Designing a minibinder against a bacterial nucleotidyltransferase domain protein

The target is a bacterial polymerase beta nucleotidyltransferase domain-containing protein.

Target sequence: MERRASVPGDAARRAASRAAELLAADRRVRLVYVFGSAADPARSAVGDVDLAVLADPPLSLDELGRRQADLAEATGAPIDLVSLNDAPIVLAHEVVEGGRCLFARDDDIETEFVTRTRTRYWDFAPYRETQWRLAGERQAERSRGS

Starting binder sequence: MKVRFYLIIYDDGGRPLVFEFDKEIDSLKEIRKAYKEFVKEAADVIEEFKRKNPDEKFWVRIKMEFFESR

Predicted starting complex, target first:
Amino acid sequence: MERRASVPGDAARRAASRAAELLAADRRVRLVYVFGSAADPARSAVGDVDLAVLADPPLSLDELGRRQADLAEATGAPIDLVSLNDAPIVLAHEVVEGGRCLFARDDDIETEFVTRTRTRYWDFAPYRETQWRLAGERQAERSRGS
Amino acid sequence: MKVRFYLIIYDDGGRPLVFEFDKEIDSLKEIRKAYKEFVKEAADVIEEFKRKNPDEKFWVRIKMEFFESR
Repeated sequence: MERRASVPGDAARRAASRAAELLAADRRVRLVYVFGSAADPARSAVGDVDLAVLADPPLSLDELGRRQADLAEATGAPIDLVSLNDAPIVLAHEVVEGGRCLFARDDDIETEFVTRTRTRYWDFAPYRETQWRLAGERQAERSRGS
Repeated sequence: MKVRFYLIIYDDGGRPLVFEFDKEIDSLKEIRKAYKEFVKEAADVIEEFKRKNPDEKFWVRIKMEFFESR
């Protein structure tokens, strides 16, 4: 019998802050956000800690996964780490609007990224293709239940 | 305890493909080893996707969940 482990909201927020510090030590990292349920202060428990990173040059998939595993070991929380460099616009918009910036290498980087993301999203929104991301997350959750 | 890795592939059609990989571990100290095993399996899946979809742009996301038995 398996039970999905959950992370208390305070522990998730501390894990996100610690993870951001570790990510910021890499000079390639320009921005770190927490998003999803771990960014919501009203949540008493979460299933994972969602983090997003902007880097120059971009982190490879292998580097993202290695960092994800290292961060999970260091914080004790399950870590989701995504790259903002090539994220689908719906995901990037979710990060900007529902997340919190935990690290920016300089003040202008966050503002520029937020502005660009909002502009891209408004150009995209007339197509109403946002449901593909939500469906994917629902499918992942439903597969967990199987 | 168990770690469940998710490999999520998003293509231009916006339809996600989700693959699950379960790894048994004794403690979080083993999560890096479990990740390395997952990567080998995930690489095969990604290569098969590329072979079947050689001109498709796609995005990959890795998620994990922890499961406890006691």

All structures and outcomes here are computed predictions, not measurements, and real binding may differ.

Is binding better after the replacements Y10N, R32I and R61E, or not?

Prediction: Not. It's worse, so the starting binder remains the template, the best design so far. On the binder's third strand, Arg61 gives up salt bridges to target Asp50 and Asp80, which probably repel the new glutamate. Binder positions 10 and 32 lose target Trp132 and Asp70 respectively, and the binder docks differently.

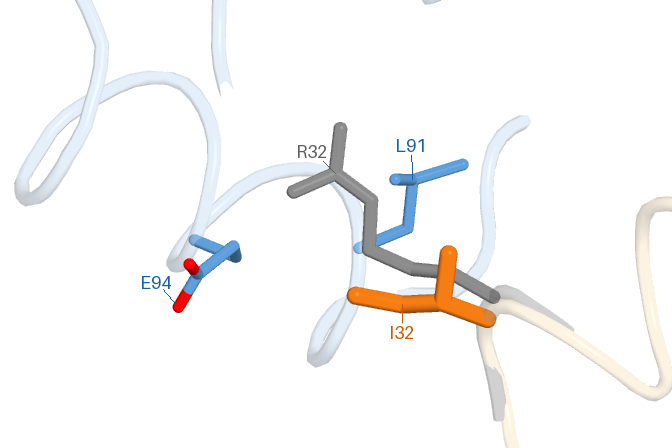
R32I near target Leu91 and Glu94, with the old binder overlaid on the new pose (old side chain gray, new orange, target residues blue). These views use one predicted model apiece and draw its polar contacts as dashes; only those that persist from model to model count as bonds in the text.

How do W59Y and E68Y rate as modifications to binding?

Prediction: Beneficial, most likely, and both enter the template. On the third strand, Tyr59 hydrogen-bonds to the target backbone at Ser83 instead of Asp86 and adds contact with Ala87. Binder Tyr68 keeps the backbone bond to target Arg3 and now rests against Ala5. Either tyrosine could supply the gain.

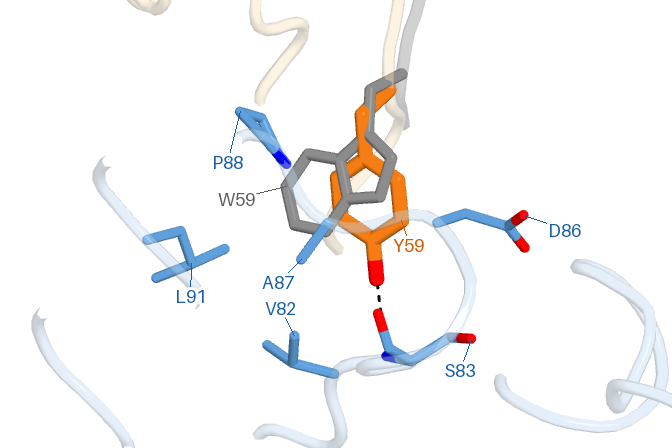
W59Y beside target Ser83, Asp86, Ala87 and Pro88.

Do R61F and K63S make this a better binder?

Prediction: No, a far worse one, with no reliable bound arrangement. In the template, Arg61 and Lys63 pair with target Asp50 and Asp80, and the lysine also reaches Asp48. Uncharged replacements probably leave this acidic patch without partners.

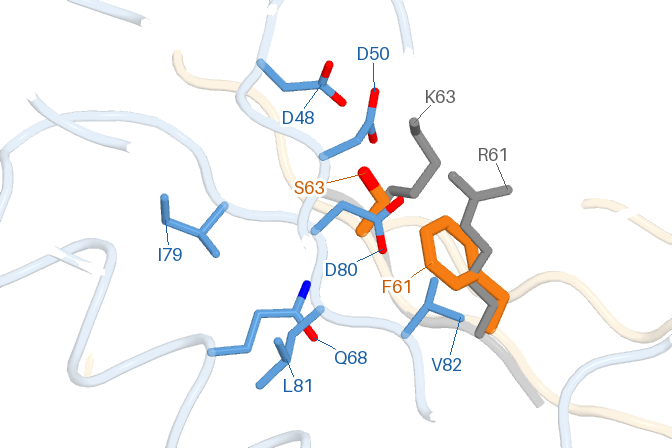
R61F and K63S overlaid on the earlier pose, near target Asp48, Asp50 and Asp80.

Are V60Y and F66Y tolerated without loss of affinity?

Prediction: No, much affinity is lost, and the binder's placement becomes uncertain. On the template's third strand, Val60 meets target Leu61, while Phe66 lies against target Ala77 and Pro78. These nonpolar spots may lack room for larger, more polar side chains.

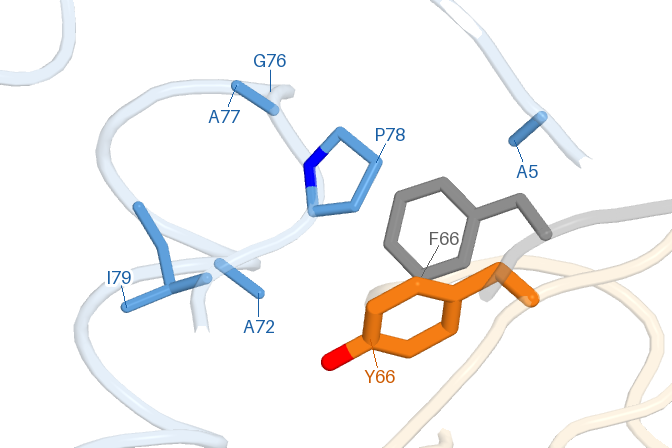
F66Y beside target Ala5, Ala77 and Pro78.

Is binding better after V39S, or not?

Prediction: Better, yes, and Ser39 joins the template. Neither valine nor serine at this position in the binder's first helix touches the target consistently, so the contacts do not explain the gain.

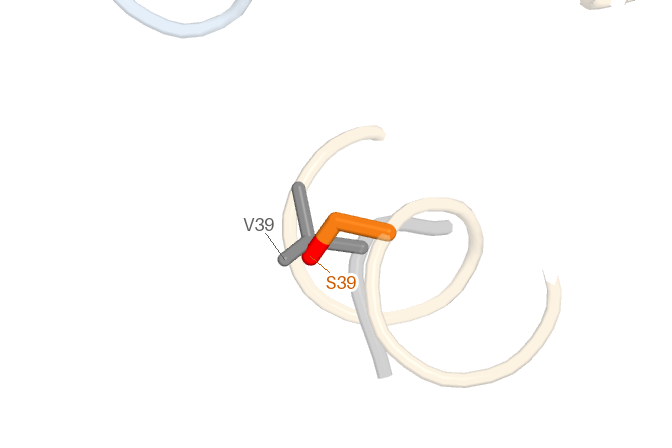
V39S, with no target residue near enough to draw.

How do R32I, Y59F and K63R rate for binding?

Prediction: Neutral, most likely, so the template stands. Binder Ile32 loses the salt bridge to target Asp70 but touches Ala69. Binder Phe59 trades the hydrogen bond to target Ser83 for contact with Leu91, and binder Arg63 preserves lysine's salt bridges. New packing may offset the lost polar bonds.

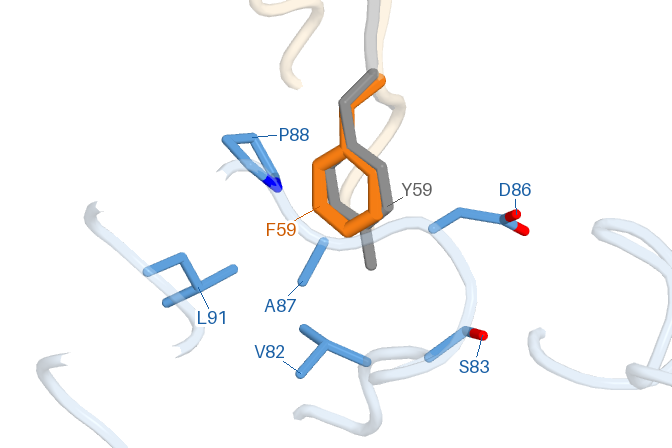
Y59F beside target Ser83, Pro88 and Leu91.

Do K2R, F5W and I62L make this a better binder?

Prediction: Yes, they do, and this design becomes the template. On the first strand, Arg2 keeps the salt bridge to target Glu2, while Trp5, with a ring NH that phenylalanine lacks, hydrogen-bonds to target Gln68. Binder Leu62 adds packing against target Leu61. Elsewhere, binder Tyr35 gains hydrogen bonds to target Asp62, and Tyr59 loses its bond to target Ser83. No single replacement can take the credit.

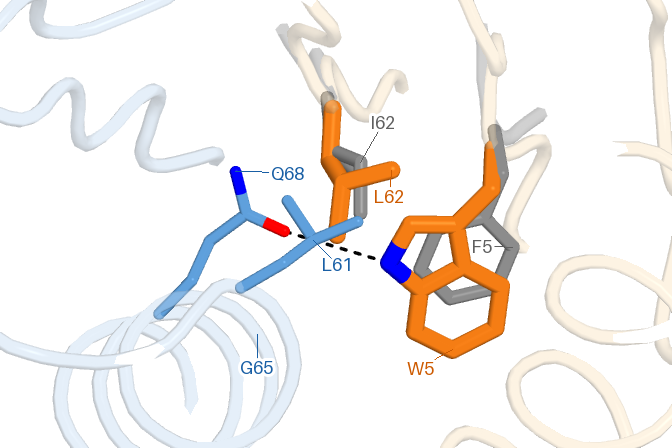
I62L and F5W beside target Leu61, Gly65 and Gln68.

Are R4K and Y35F tolerated without loss of affinity?

Prediction: No, affinity is lost. Binder position 4 makes no lasting contact either way. On the first helix, Phe35 lacks tyrosine's hydroxyl and loses the hydrogen bonds to target Asp62, along with contact with Ala69. That seems the likelier cause, even though binder Ser39 picks up a bond to the same aspartate.

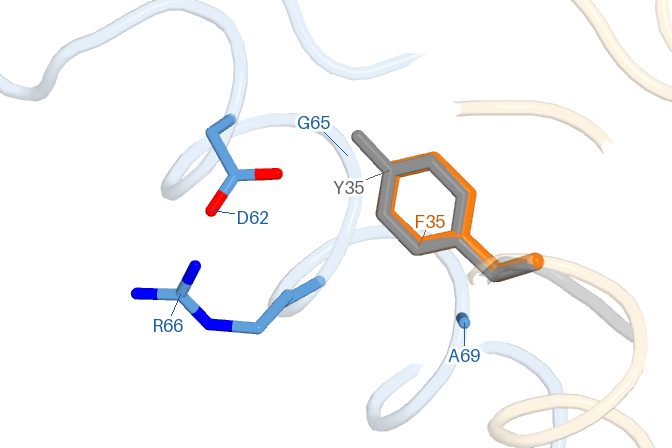
Y35F near target Asp62 and Ala69, with the old binder overlaid on the new pose.

Is binding better after V60I and F66Q, or not?

Prediction: Not. It's far worse. Binder Ile60 still meets target Leu61. Binder Gln66 keeps the backbone bond to target Ala5 but loses Ala77, and binder Met64 parts from target Ala72. Polar glutamine may cover this nonpolar surface poorly, though the bulkier isoleucine could contribute.

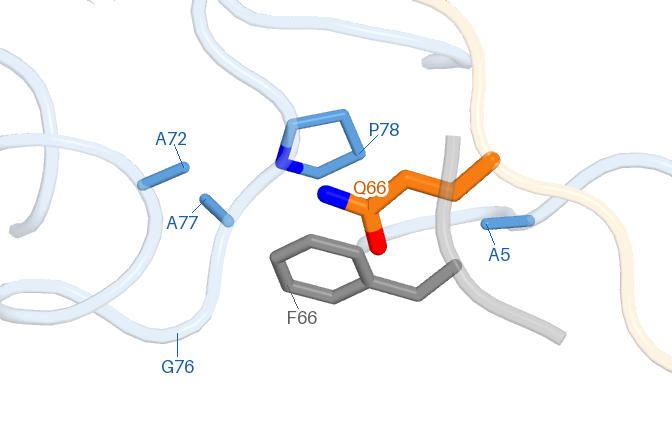
F66Q beside target Ala5, Ala77 and Pro78.

How do L28N, M64Y and S69L rate as modifications to binding?

Prediction: Very harmful, most likely, with no dependable complex emerging. The template's Leu28 lies against target Glu73 and Gly76, its Met64 fits among target Gln68, Ala72 and Pro78, and its Ser69 only grazes the target. A rigid ring may not fit where flexible methionine does, and asparagine may weaken the helix's packing.

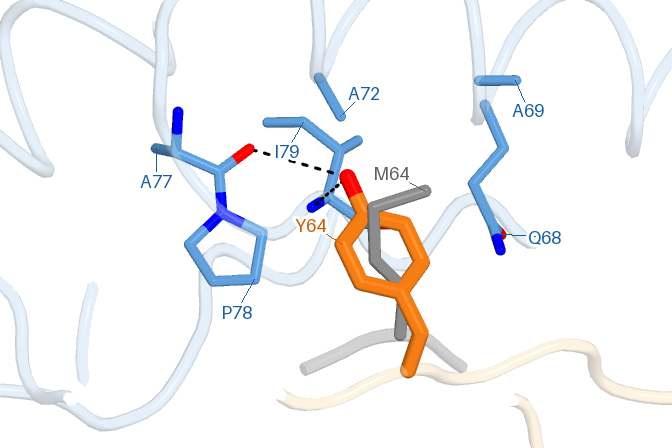
M64Y among target Gln68, Ala72 and Pro78.

Does M64L make this a better binder?

Prediction: No, it's no different, and Met64 stays. Leucine on the third strand keeps contact with target Gln68, loses Ala72 and Pro78, and gains a backbone hydrogen bond to Asp80. The exchange appears roughly even.

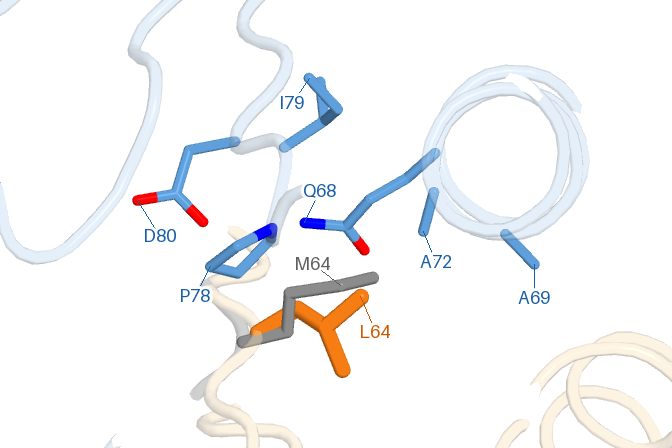
M64L beside target Gln68, Pro78 and Asp80.

Are V60K, K63Y and F66L tolerated without loss of affinity?

Prediction: No, affinity falls sharply. Binder Tyr63 hydrogen-bonds to target Asp48 but cannot form salt bridges, and binder Arg61 loses target Asp50. Binder Leu66 no longer reaches target Ala77, although Lys60 still touches target Leu61. Weaker charge pairing and thinner packing may both matter.

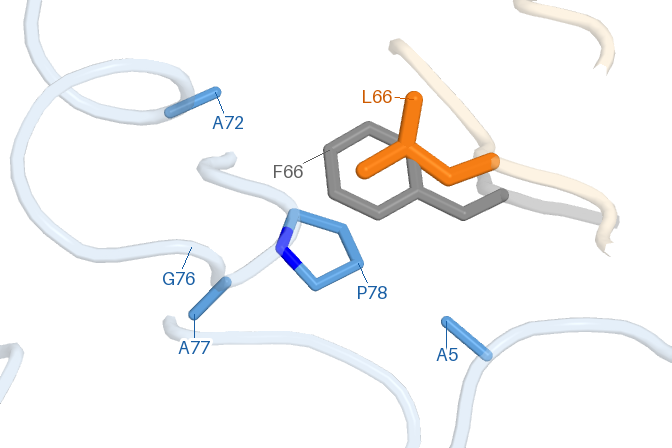
F66L beside target Ala77 and Pro78.

Is binding better after K36E, or not?

Prediction: Not better; essentially unchanged, so the template keeps Lys36. Glutamate on the first helix could in principle pair with target Arg66, but only brushes it. Meanwhile binder Arg32 sits near that like charge and loses its salt bridge to target Glu73, perhaps cancelling any benefit.

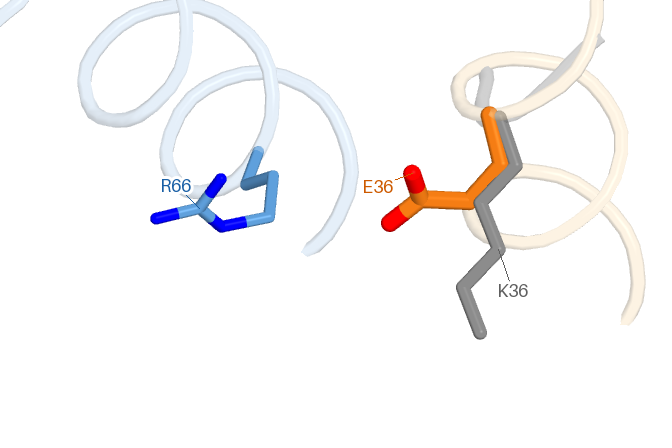
K36E beside target Arg66.

How does K63E rate as a modification to binding?

Prediction: Very harmful, most likely, leaving no trustworthy docking. This lone replacement puts a negative charge where the binder's lysine pairs with target Asp48, Asp50 and Asp80. Attraction presumably turns into repulsion.

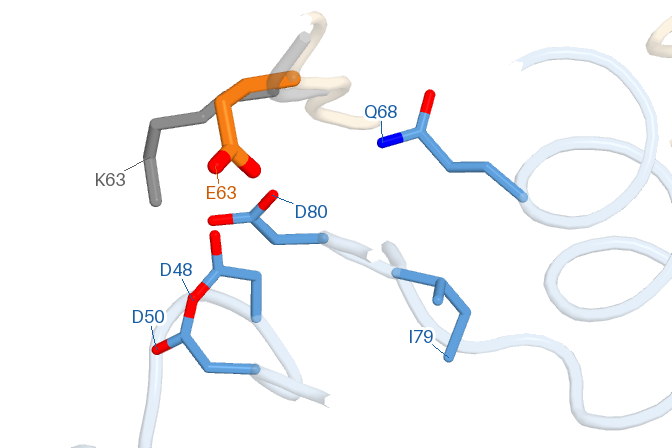
K63E overlaid on the earlier pose, near target Asp48, Asp50 and Asp80.

Do Y35R and K63R make this a better binder?

Prediction: No, a worse one. Binder Arg63 retains the aspartate salt bridges. Binder Arg35 swaps tyrosine's hydrogen bonds to target Asp62 for a salt bridge, but brings positive charge close to target Arg66. A neutral side chain probably suits this mixed-charge site better.

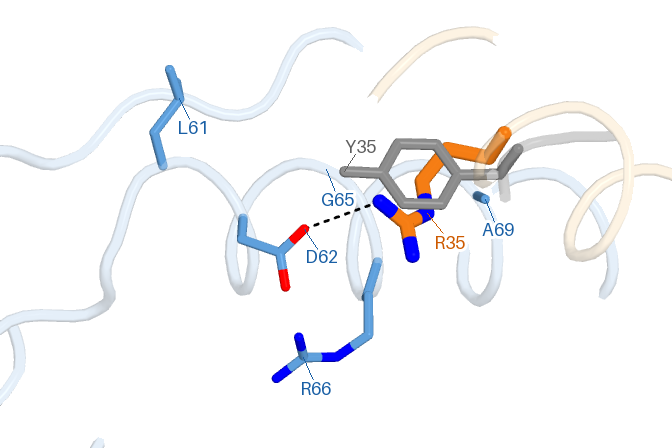
Y35R beside target Asp62 and Arg66.

Are Y35F, K63R and M64L tolerated without loss of affinity?

Prediction: No, affinity drops. Binder Phe35 again loses the hydrogen bonds to target Asp62, and Arg63 here misses target Asp50. Since M64L is neutral alone and K63R appears in a neutral design, the missing hydroxyl is the leading suspect.

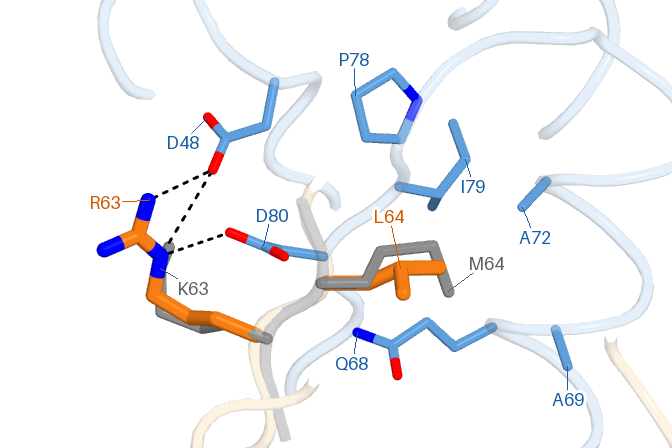
M64L and K63R beside target Asp48, Gln68 and Asp80.

Is binding better after D12E, S69K and R70H, or not?

Prediction: Not better; about the same, and none is kept. In a binder loop, Glu12 hydrogen-bonds to the backbone of target Ile89. At the binder's tail, Lys69 makes only glancing contact, while His70 removes a like-charge approach to target Arg3 and bonds to the backbone of target Met1. These peripheral contacts seem to add little.

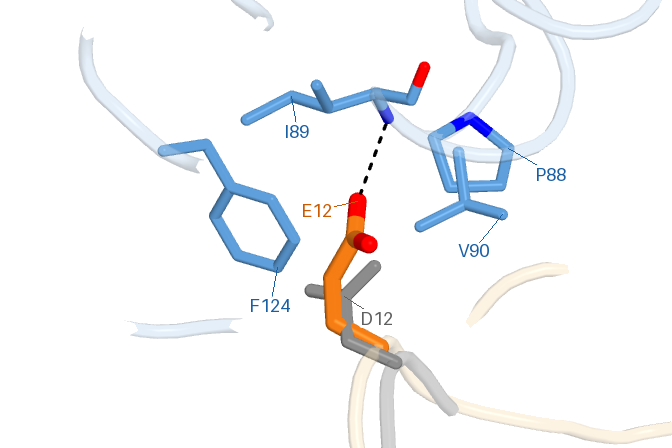
D12E beside target Pro88 and Ile89.

How do Y35R and Y59K rate for binding?

Prediction: Very harmful, most likely. Binder Arg35 again pairs with target Asp62 close to the positive Arg66. Binder Lys59 still touches target Pro88 and bonds to the backbone of Asp86. The loss exceeds that of the other Y35R design, suggesting that position 59 prefers an aromatic ring.

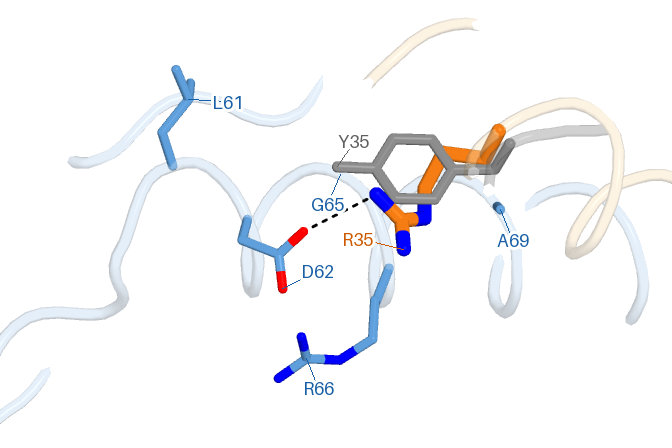
Y35R beside target Asp62, Gly65, Arg66 and Ala69.

The best design overall carries K2R, F5W, V39S, W59Y, I62L and E68Y. Its interface is confidently modelled, and it is predicted to bind far better than the starting binder.

Final sequence: MRVRWYLIIYDDGGRPLVFEFDKEIDSLKEIRKAYKEFSKEAADVIEEFKRKNPDEKFYVRLKMEFFYSR

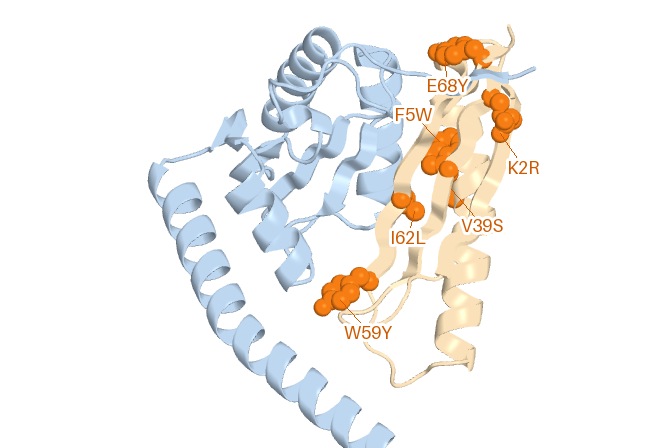
The final complex, with the target pale blue, the binder pale orange and side chains that differ from the start as orange spheres.

The predictions favor a binder whose third strand carries most of the interface. Positions 61 and 63 need positive charge facing the target's Asp48, Asp50 and Asp80, with arginine at 61 and lysine or arginine at 63. Between and beyond them, nonpolar Val60, Leu62, methionine or leucine at 64, and Phe66 cover the target surface around Leu61, Gln68, Ala77 and Pro78. Aromatic residues at binder positions 59 and 68 flank this stretch.

On the binder's first helix, the predictions favor Tyr35, which bonds to target Asp62 without repelling Arg66, and Ser39, for reasons the contacts leave open. Trp5, which reaches target Gln68, is favored in company with Arg2 and Leu62.

They argue against removing or reversing the charge at binder positions 61 and 63, and against phenylalanine or arginine at 35. Replacing Val60 and Phe66 together fares badly each time, though their separate roles remain unresolved. Tyrosine at 64, asparagine at 28 and lysine at 59 are also suspect, but each appears only alongside other replacements.